# A minibinder against Brochothrix phosphopantetheine adenylyltransferase

Target sequence: MSTAVYAGSFDPLTNGHLEIVERASRLFDCVYVVIMVNQAKQTLFSLDERLNHLTQAFANDTSVIVTHSEGLAVDFARTVKADSFVRGIRNTTDYNYEWPIATMNAELAPEIETVFLMARPQHEVISSSIVKEIARYGRSVQQFVPDFVAIDVAQKFGQG

Starting binder sequence, 76 residues: QRNYRDYIIISFETDNGIPVYFAIPKDGLDKKERIKHIKADIKKLKKILEKEGEDDEEIKELIKILEKLLKEVESQ

Predicted structure:
């Protein structure tokens, strides 16, 4: 059973994340969507809120398993016997960030490949950071995230 | 506030210590959607059982519980 790991903070979950997971589900029999917890980092949503968002978003996707991990992504991937990491690439900035991480993971776990999926043009600009910035200025994020996420984002910034 | 949500999130921990999360539909959802989600949850659990080996008794028991729930919902 082919297995991929798609790790991230998902803070918040975006339509760009949905696209990458949907495409990964066509390539792999099993896709672990993993919230990587960094306790030193402030987040907009709690771990429980992010797990709620992911679990609802992928409730009917039988290929997707939602989980979280506090350790290294490579150690999680080995524990679940993953064949690949999946990463989304929107632009050259993403590639410059992701390339050294993929190289390090290949050194630590040479049996696990990193697969890059290029974002489609309509999702090139979507990131969790941009969503947070738009919402901070009082603008709706409804077009960039799932509807139930947009409601929660609005509540965090007092728009609801 | 979860009052706009028709799901309960449950979790269990695999023998390898991996927490896994599922959305269980509440009674407020229509029968067809409830059946669809329960079937998806059962399929996910079977995939995890296969990956971890066929000996995880907690996963086997959860599958049995969800299969019973599925039959109850289908008979409504």

The target is phosphopantetheine adenylyltransferase from Brochothrix, an enzyme of coenzyme A biosynthesis. Every structure here, and every verdict on whether binding rises, falls or holds, is computed rather than measured.

In the starting design, the binder's second strand lies along the target strand that runs from Val64 to His68. Binder Pro19 and Tyr21 hydrogen-bond through their backbones to target Thr67 and Val66, respectively. The binder's first helix crosses the target loop around Asn60 and Thr62 and reaches Met1, Thr3 and Tyr32. Each variant is made from the best design so far and compared with it.

## The second strand and its surroundings

The first variant pairs Pro19→Thr with Val20→Asn, both in the binder's second strand. Predicted binding moves sharply downward. Thr19 keeps the backbone hydrogen bond to target Thr67 but loses the proline's contact with His68, while Asn20 rests against target Ile65 as the valine does. These small differences do not explain so large a drop. The starting design stays.

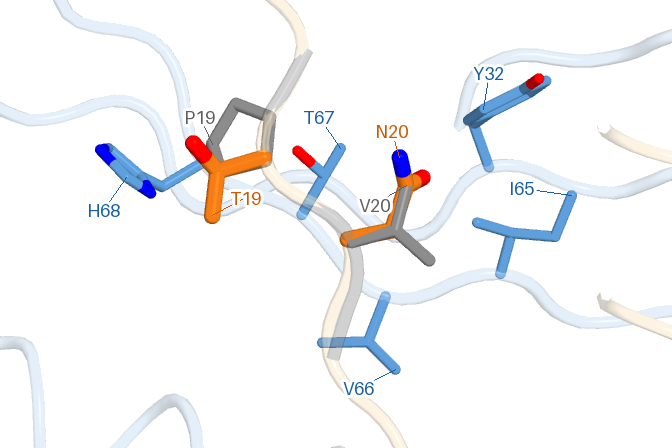
Pro19→Thr and Val20→Asn beside target Ile65, Thr67 and His68, with old side chains in gray, new ones in orange and target residues in blue. These views use one predicted model apiece and draw its polar contacts as dashes; a bond that most other predictions lack is treated as absent in the text.

The variant with Phe22→Ser in the second strand and Lys43→Ile and Lys44→Glu in the first helix is expected to bind far less strongly. Beforehand, Phe22 only grazes target Thr55, both lysines lie against Thr62, and Lys44 hydrogen-bonds to the backbone of target Phe58 and Val64. The variant has no reliable placement on the target and is dropped. Glutamate cannot donate hydrogen bonds to backbone carbonyls as lysine can, which may contribute, though no mutation is tested alone.

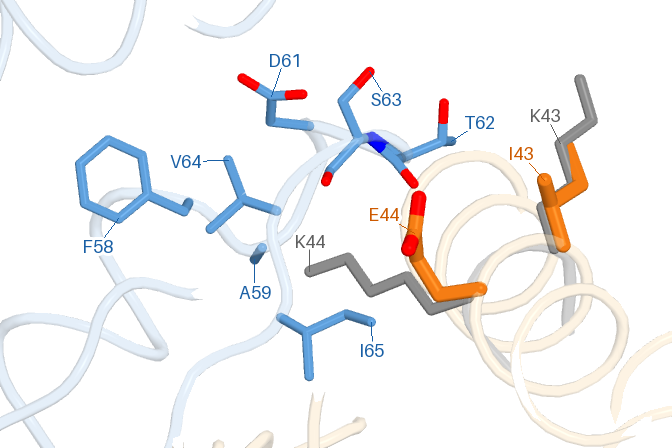
Lys44→Glu and Lys43→Ile, laid onto the earlier design's pose, near target Phe58, Thr62 and Val64.

After Asn16→Lys, Pro19→Thr and Lys46→Arg, computed affinity stands above that of the best design so far. In the loop before the second strand, Lys16 settles against target Thr79, which the shorter asparagine hardly reaches, despite the nearby positive charge of target Lys81. Thr19 again keeps the bond to target Thr67 and gives up His68, and binder Ile18 loses contact with Thr67. Position 46, in the first helix, has no steady partner before or after. The credit cannot be divided, and all three mutations are carried forward.

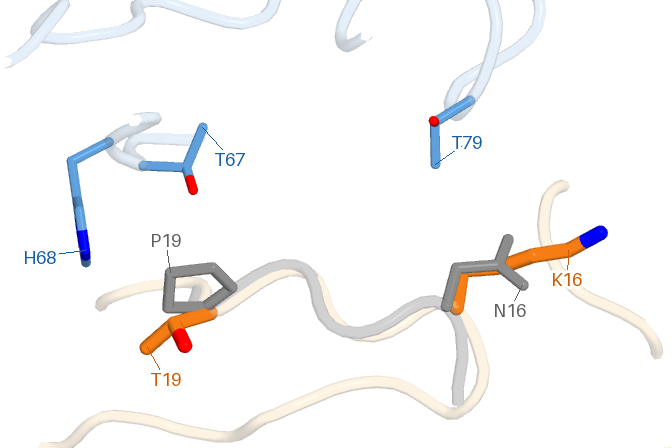
Pro19→Thr and Asn16→Lys with target Thr67, His68 and Thr79.

## The N-terminal loop and the first helix

Against the best design so far, Asn3→Tyr, Phe22→Leu and Ala40→Met are predicted to leave binding about the same. Tyr3, in the N-terminal loop, turns a faint contact with target Gln56 into packing against Gln56 and Phe148. Leu22 remains marginal, and Met40 in the helix adds target Thr62 to its contact with Asn60. Meanwhile, binder Lys36 and His37 lose their packing against Asn60, and Lys47 loses its bond to the Thr62 backbone. Gains and losses may cancel, and the variant is not kept.

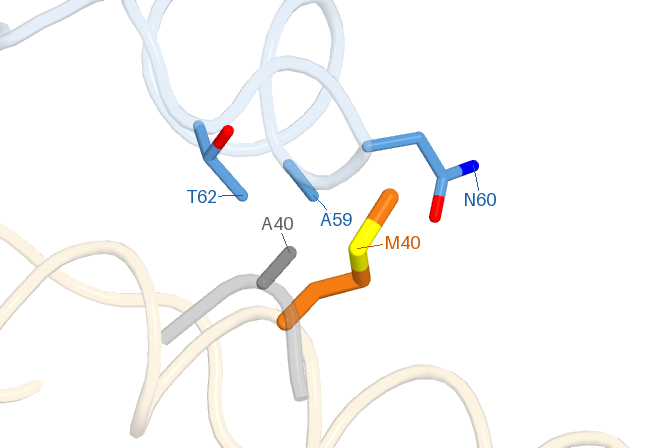
Ala40→Met beside target Ala59, Asn60 and Thr62.

For Arg2→Lys with Lys51→Glu, the modelled change in binding is a large decrease. In the best design so far, Arg2 forms a salt bridge with target Asp152, bonds to Gln155 and touches Ile151; Lys2 simply lies against target Asn52. Binder Lys51, in the first helix, contacts target Met1, Thr3 and Tyr32 and hydrogen-bonds to Thr3 and the Val80 backbone. Glu51 retains only Met1. Either loss of polar contacts could matter, and both mutations are discarded.

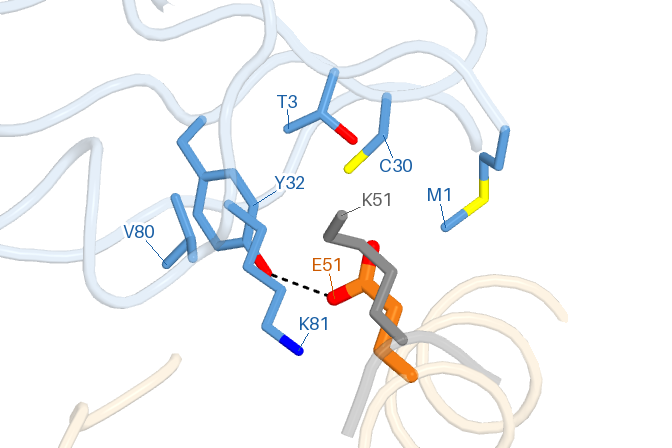
Lys51→Glu among target Met1, Thr3, Tyr32 and Val80.

## The strands and both helices

Ile18→Val, Thr19→Ile and Lys36→Arg together receive a prediction of weakened binding. In the second strand, Ile18 spans target Phe76 and Thr79, whereas valine, one carbon smaller, reaches only Phe76. Ile19 keeps the backbone bond to target Thr67 and adds contact with His68, and Arg36 lies on target Asn60 much as lysine does. Reduced coverage of the target helix is a plausible cause, but it is not isolated. None of the three is kept.

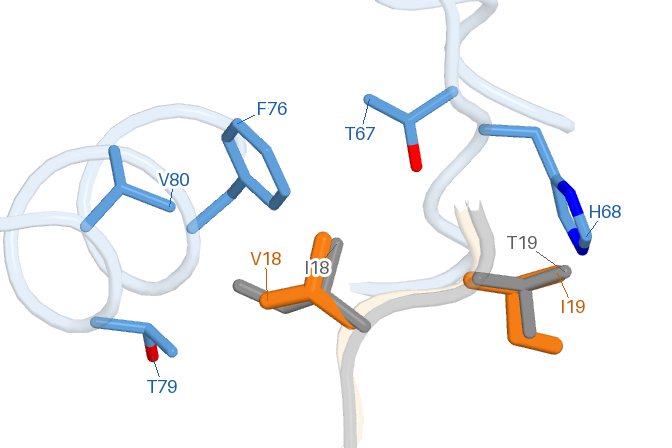
Ile18→Val and Thr19→Ile with target Thr67, His68, Phe76 and Thr79.

The variant carrying Glu61→Ser and Ile65→Glu, both in the binder's second helix, is expected to bind about as strongly as the best design so far. Neither position has a lasting contact with the target before or after, which fits the lack of effect. The variant is set aside.

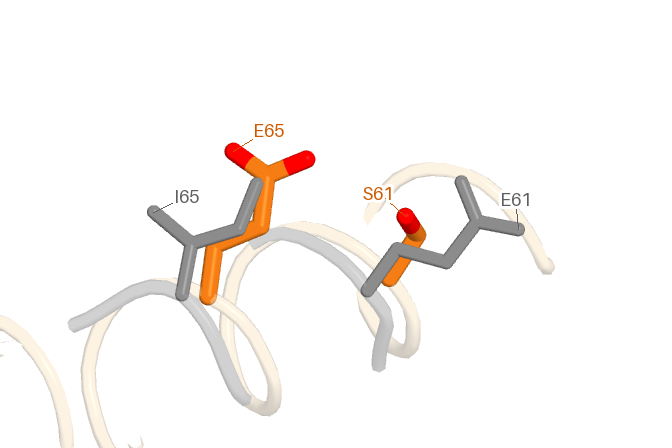
Glu61→Ser and Ile65→Glu on the binder, with no target residue close enough to draw.

With Tyr21→Asp, Ala40→Leu and Lys51→Ala, predicted affinity falls far below that of the best design so far. Tyr21 normally lies against target Leu51, Val66, Thr67 and His68, pairs its backbone with Val66 and hydrogen-bonds to His68. Aspartate would put a small charged group in place of that ring, Ala51 could not make the lysine's hydrogen bonds, and Leu40 would add bulk beside target Asn60. No trustworthy complex emerges, so these explanations remain inferences. The mutations are dropped.

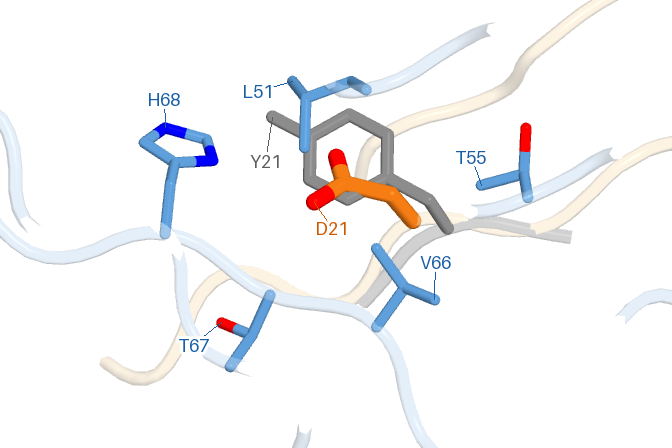
Tyr21→Asp with target Leu51, Thr55, Val66, Thr67 and His68.

## Around the target's Asn60 loop

Phe12→Val and His37→Val are predicted to make a better binder than the best design so far. Position 12, in the first strand, has no steady target contact with either side chain, so any effect there is probably indirect. In the helix, His37 touches target Ala59 and Asn60 and hydrogen-bonds to Asn60. Val37 keeps only Ala59, but binder Glu33 now bonds to Asn60, and Lys51 gains packing against target Val80. The smaller residues may let the helix seat more comfortably. Both mutations are carried forward.

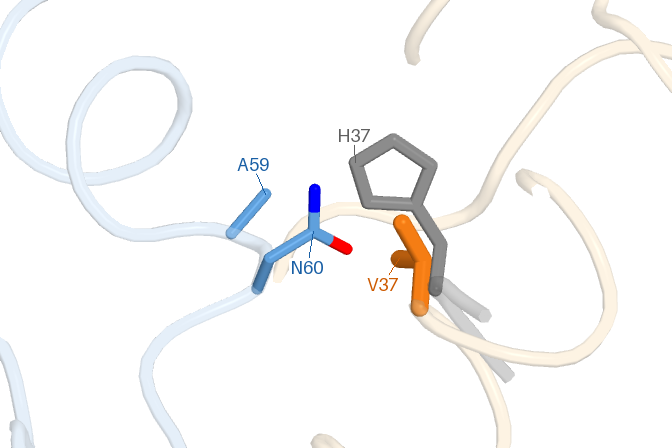
His37→Val beside target Ala59 and Asn60.

Lys43→Ile with Lys44→Arg moves computed binding in no clear direction. Ile43 preserves the contact with target Thr62. Arg44 keeps the lysine's bonds to the backbone of target Phe58, Asp61 and Val64 and adds one to Ala59, while losing its packing against Thr62. This loop appears to accept either long, positively charged donor. Because Ile43 is tolerated here, the earlier drop involving it more likely reflects Glu44 or Ser22. The variant is not adopted.

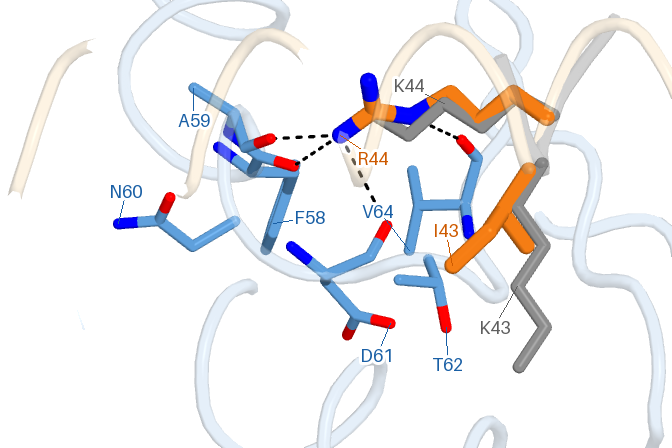
Lys44→Arg and Lys43→Ile with target Phe58, Ala59, Asp61, Thr62 and Val64.

The Val20→Pro, Lys36→Arg and Lys51→Arg variant is expected to bind much less strongly. The binder shifts on the target, and all three positions lose their steady contacts: position 20 with target Ile65, position 36 with Asn60, and position 51 with the patch around Thr3. Binder Lys16 also leaves target Thr79. Proline lacks a backbone NH and fits poorly within strands, so it may distort the pairing edge, although the arginines could contribute. Nothing is retained.

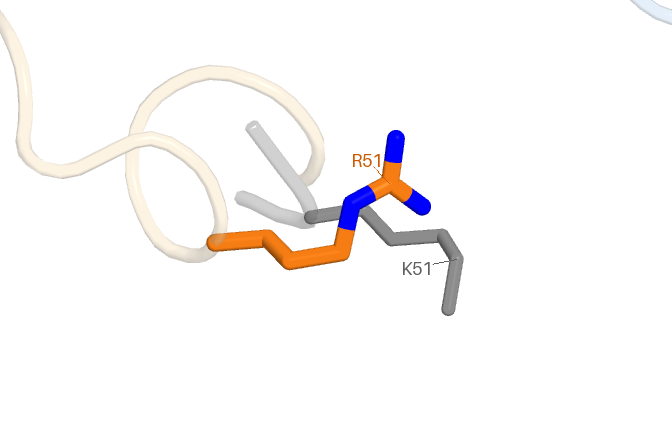
Lys51→Arg, with the old binder laid onto the new pose and no target residue close enough to draw.

## The strand pairing and the neighboring helix

After Val20→Met and Tyr21→Ile, modelled affinity stands far below that of the best design so far. Met20 still touches target Ile65. Ile21 keeps the backbone pairing with target Val66 and the contact with Leu51, and picks up Thr55, but it loses Thr67 and His68, including the hydrogen bond to the histidine. This suggests that strand pairing cannot substitute for the tyrosine's reach, though Met20 may share the responsibility. The pair is dropped.

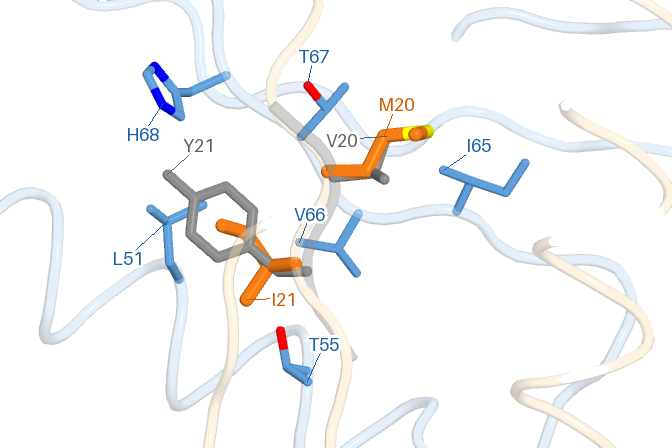
Tyr21→Ile and Val20→Met with target Leu51, Thr55 and Ile65 through His68.

Tyr21→Thr and Glu33→Gln are predicted to give a poorer binder. Gln33 maintains the hydrogen bond to target Asn60. Thr21 still pairs with target Val66 and touches Leu51, and it bonds to Thr55, yet like isoleucine it misses Thr67 and His68. Binder Lys51 also loses packing against target Tyr32 and Val80 while gaining a bond to the Lys81 backbone. The new bonds seem insufficient to replace the ring, and the variant is not kept.

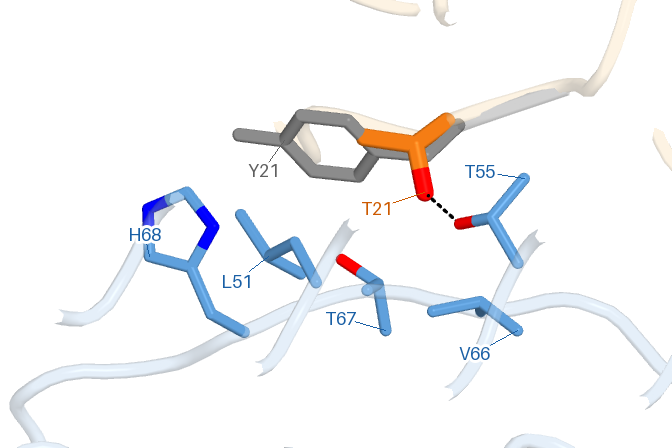
Tyr21→Thr with target Leu51, Thr55, Val66 and His68.

For the helix mutations Lys43→Ser and Lys44→Gly, the computed change in binding is a decrease. Ser43 stays against target Thr62 and adds a bond to its backbone. Gly44 has no side chain to bond with target Phe58, Asp61 and Val64, and merely brushes Ile65. Losing those bonds is the likeliest cause, and glycine may also loosen the helix. Both lysines stay.

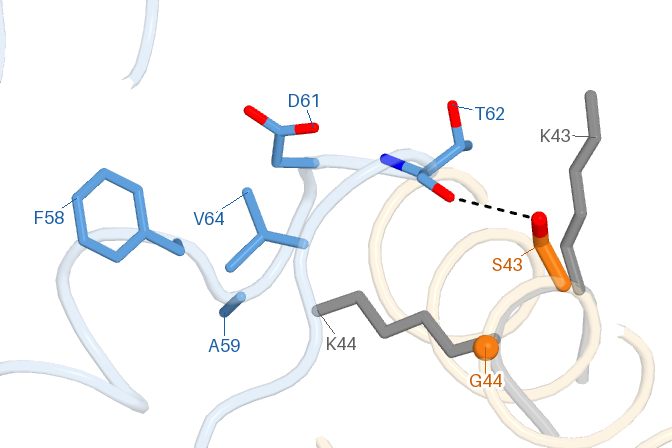
Lys44→Gly and Lys43→Ser near target Phe58, Asp61, Thr62 and Val64.

With Val20→Pro and Ala23→Pro, the prediction is greatly weakened binding. Before mutation, Val20 rests on target Ile65 and Ala23 only skims Thr55 and Ala59. Afterwards the binder cannot be placed with confidence. Two prolines probably disrupt the second strand, in line with the earlier Pro20 variant, and neither is kept.

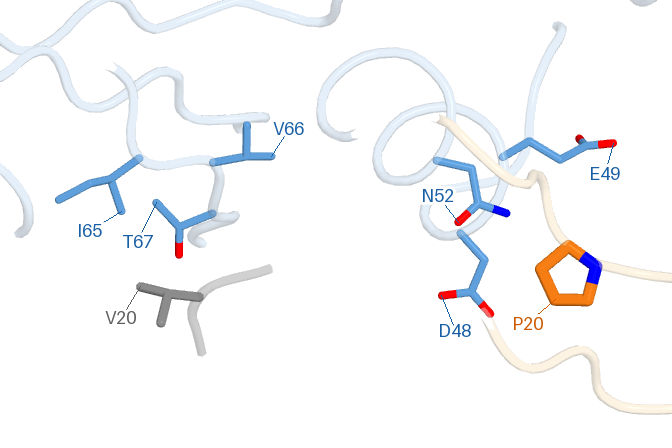
Val20→Pro, laid onto the earlier design's pose, with target Asn52, Ile65, Val66 and Thr67.

## The binder's loops, strand and helix faces

Lys16→Arg with Ala23→Gln sends predicted binding downward. Arg16 keeps the lysine's packing and hydrogen bond at target Thr79, but now lies directly against the similarly charged Lys81. Gln23 bonds to target Thr55 and contacts Gln56, while binder Tyr7 loses Gln56 and Ala59 and Ile9 loses Thr55. The larger glutamine may displace the first strand, and charge repulsion may add to the cost. The variant is discarded.

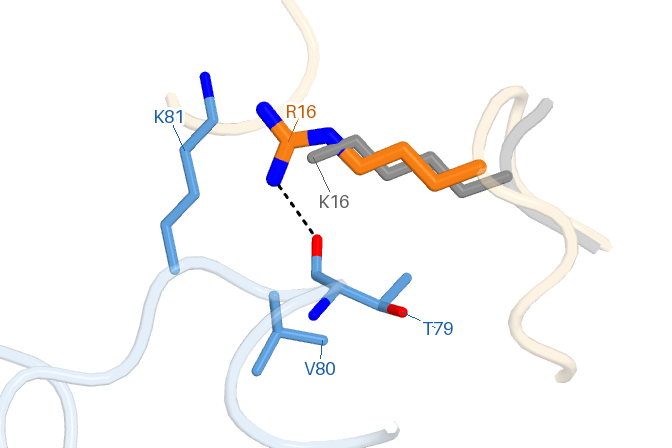
Lys16→Arg beside target Thr79, Val80 and Lys81.

The variant combining Val20→Asn with Ile65→Glu is expected to bind more strongly than the best design so far. Asn20 contacts target Ile65 as valine does, and the binder's own position 65 still has no steady target contact. The differences lie along the first helix: Lys47 gains target Cys30, Lys51 exchanges packing against Val80 for packing and a backbone bond at Lys81, and Lys36 leaves Asn60. Both mutations are carried forward. Each appears earlier, with a different partner, in a variant that brings no gain, so their effects seem to depend on context in a way the local contacts do not explain.

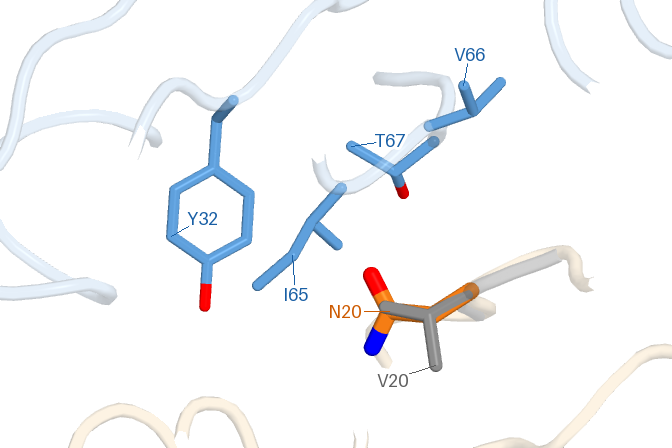
Val20→Asn with target Tyr32, Ile65, Val66 and Thr67.

After Asp30→Ser and Lys43→Glu, predicted affinity sits far below that of the best design so far. Loop position 30 has no steady target contact in either form. Glu43 loses target Thr62, the binder shifts, and Glu33 no longer bonds to target Asn60. Since isoleucine and serine both preserve the Thr62 contact, a negative charge may be unwelcome near a target loop that carries Asp61, although Ser30 could also act through the fold. Neither mutation is kept.

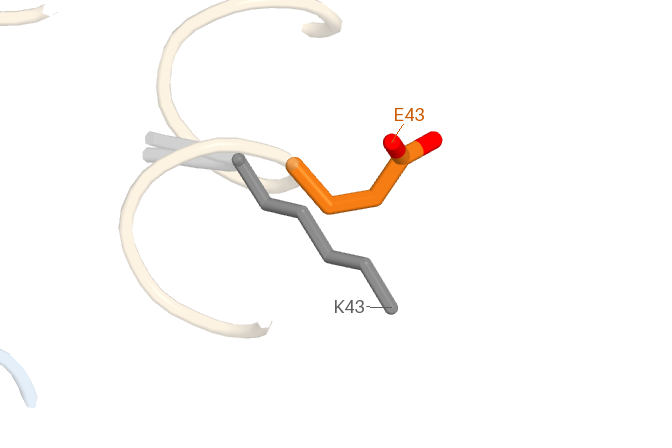
Lys43→Glu, with the old binder laid onto the new pose and no target residue near enough to draw.

## The whole interface

The best design overall is the Val20→Asn and Ile65→Glu variant, which also inherits Phe12→Val, Asn16→Lys, Pro19→Thr, His37→Val and Lys46→Arg. It is predicted to bind far better than the starting design, and its interface is modelled with confidence.

Final binder sequence: QRNYRDYIIISVETDKGITNYFAIPKDGLDKKERIKVIKADIKKLRKILEKEGEDDEEIKELIKELEKLLKEVESQ

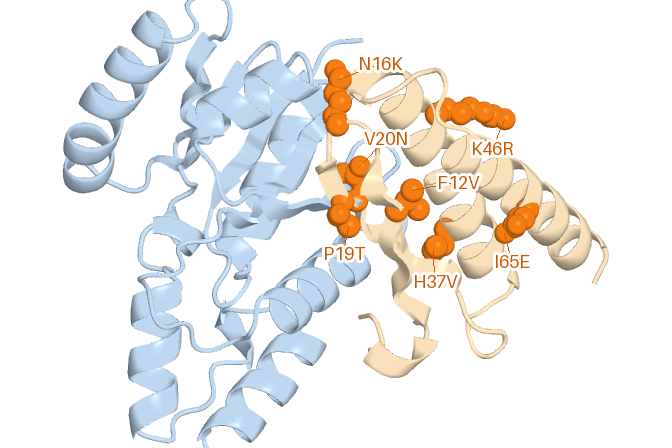
The final complex, with the target in pale blue, the binder in pale orange and side chains that differ from the start as orange spheres.

The predictions favor a binder that pairs a regular strand with target Val66 and Thr67. On that strand they favor tyrosine at position 21, reaching from target Leu51 to His68, and probably a hydrophobic residue as large as isoleucine at 18, covering Phe76 and Thr79. Along the first helix they favor long, positively charged hydrogen-bond donors: lysine or arginine at 44 for the target backbone between Phe58 and Val64, and lysine at 51 for Thr3, Val80 and Lys81. Binder Lys47 makes similar bonds but is never varied, while Lys16 and Val37 each belong to a favorable combination.

The changes to avoid are proline at binder position 20, smaller replacements for Tyr21, glycine at 44, and glutamate at 43, 44 or 51. Extra bulk at 23 or 40 brings no predicted gain where neighboring contacts are lost in exchange. All these preferences are inferred from mutations made in groups, so each is best checked again in any new sequence.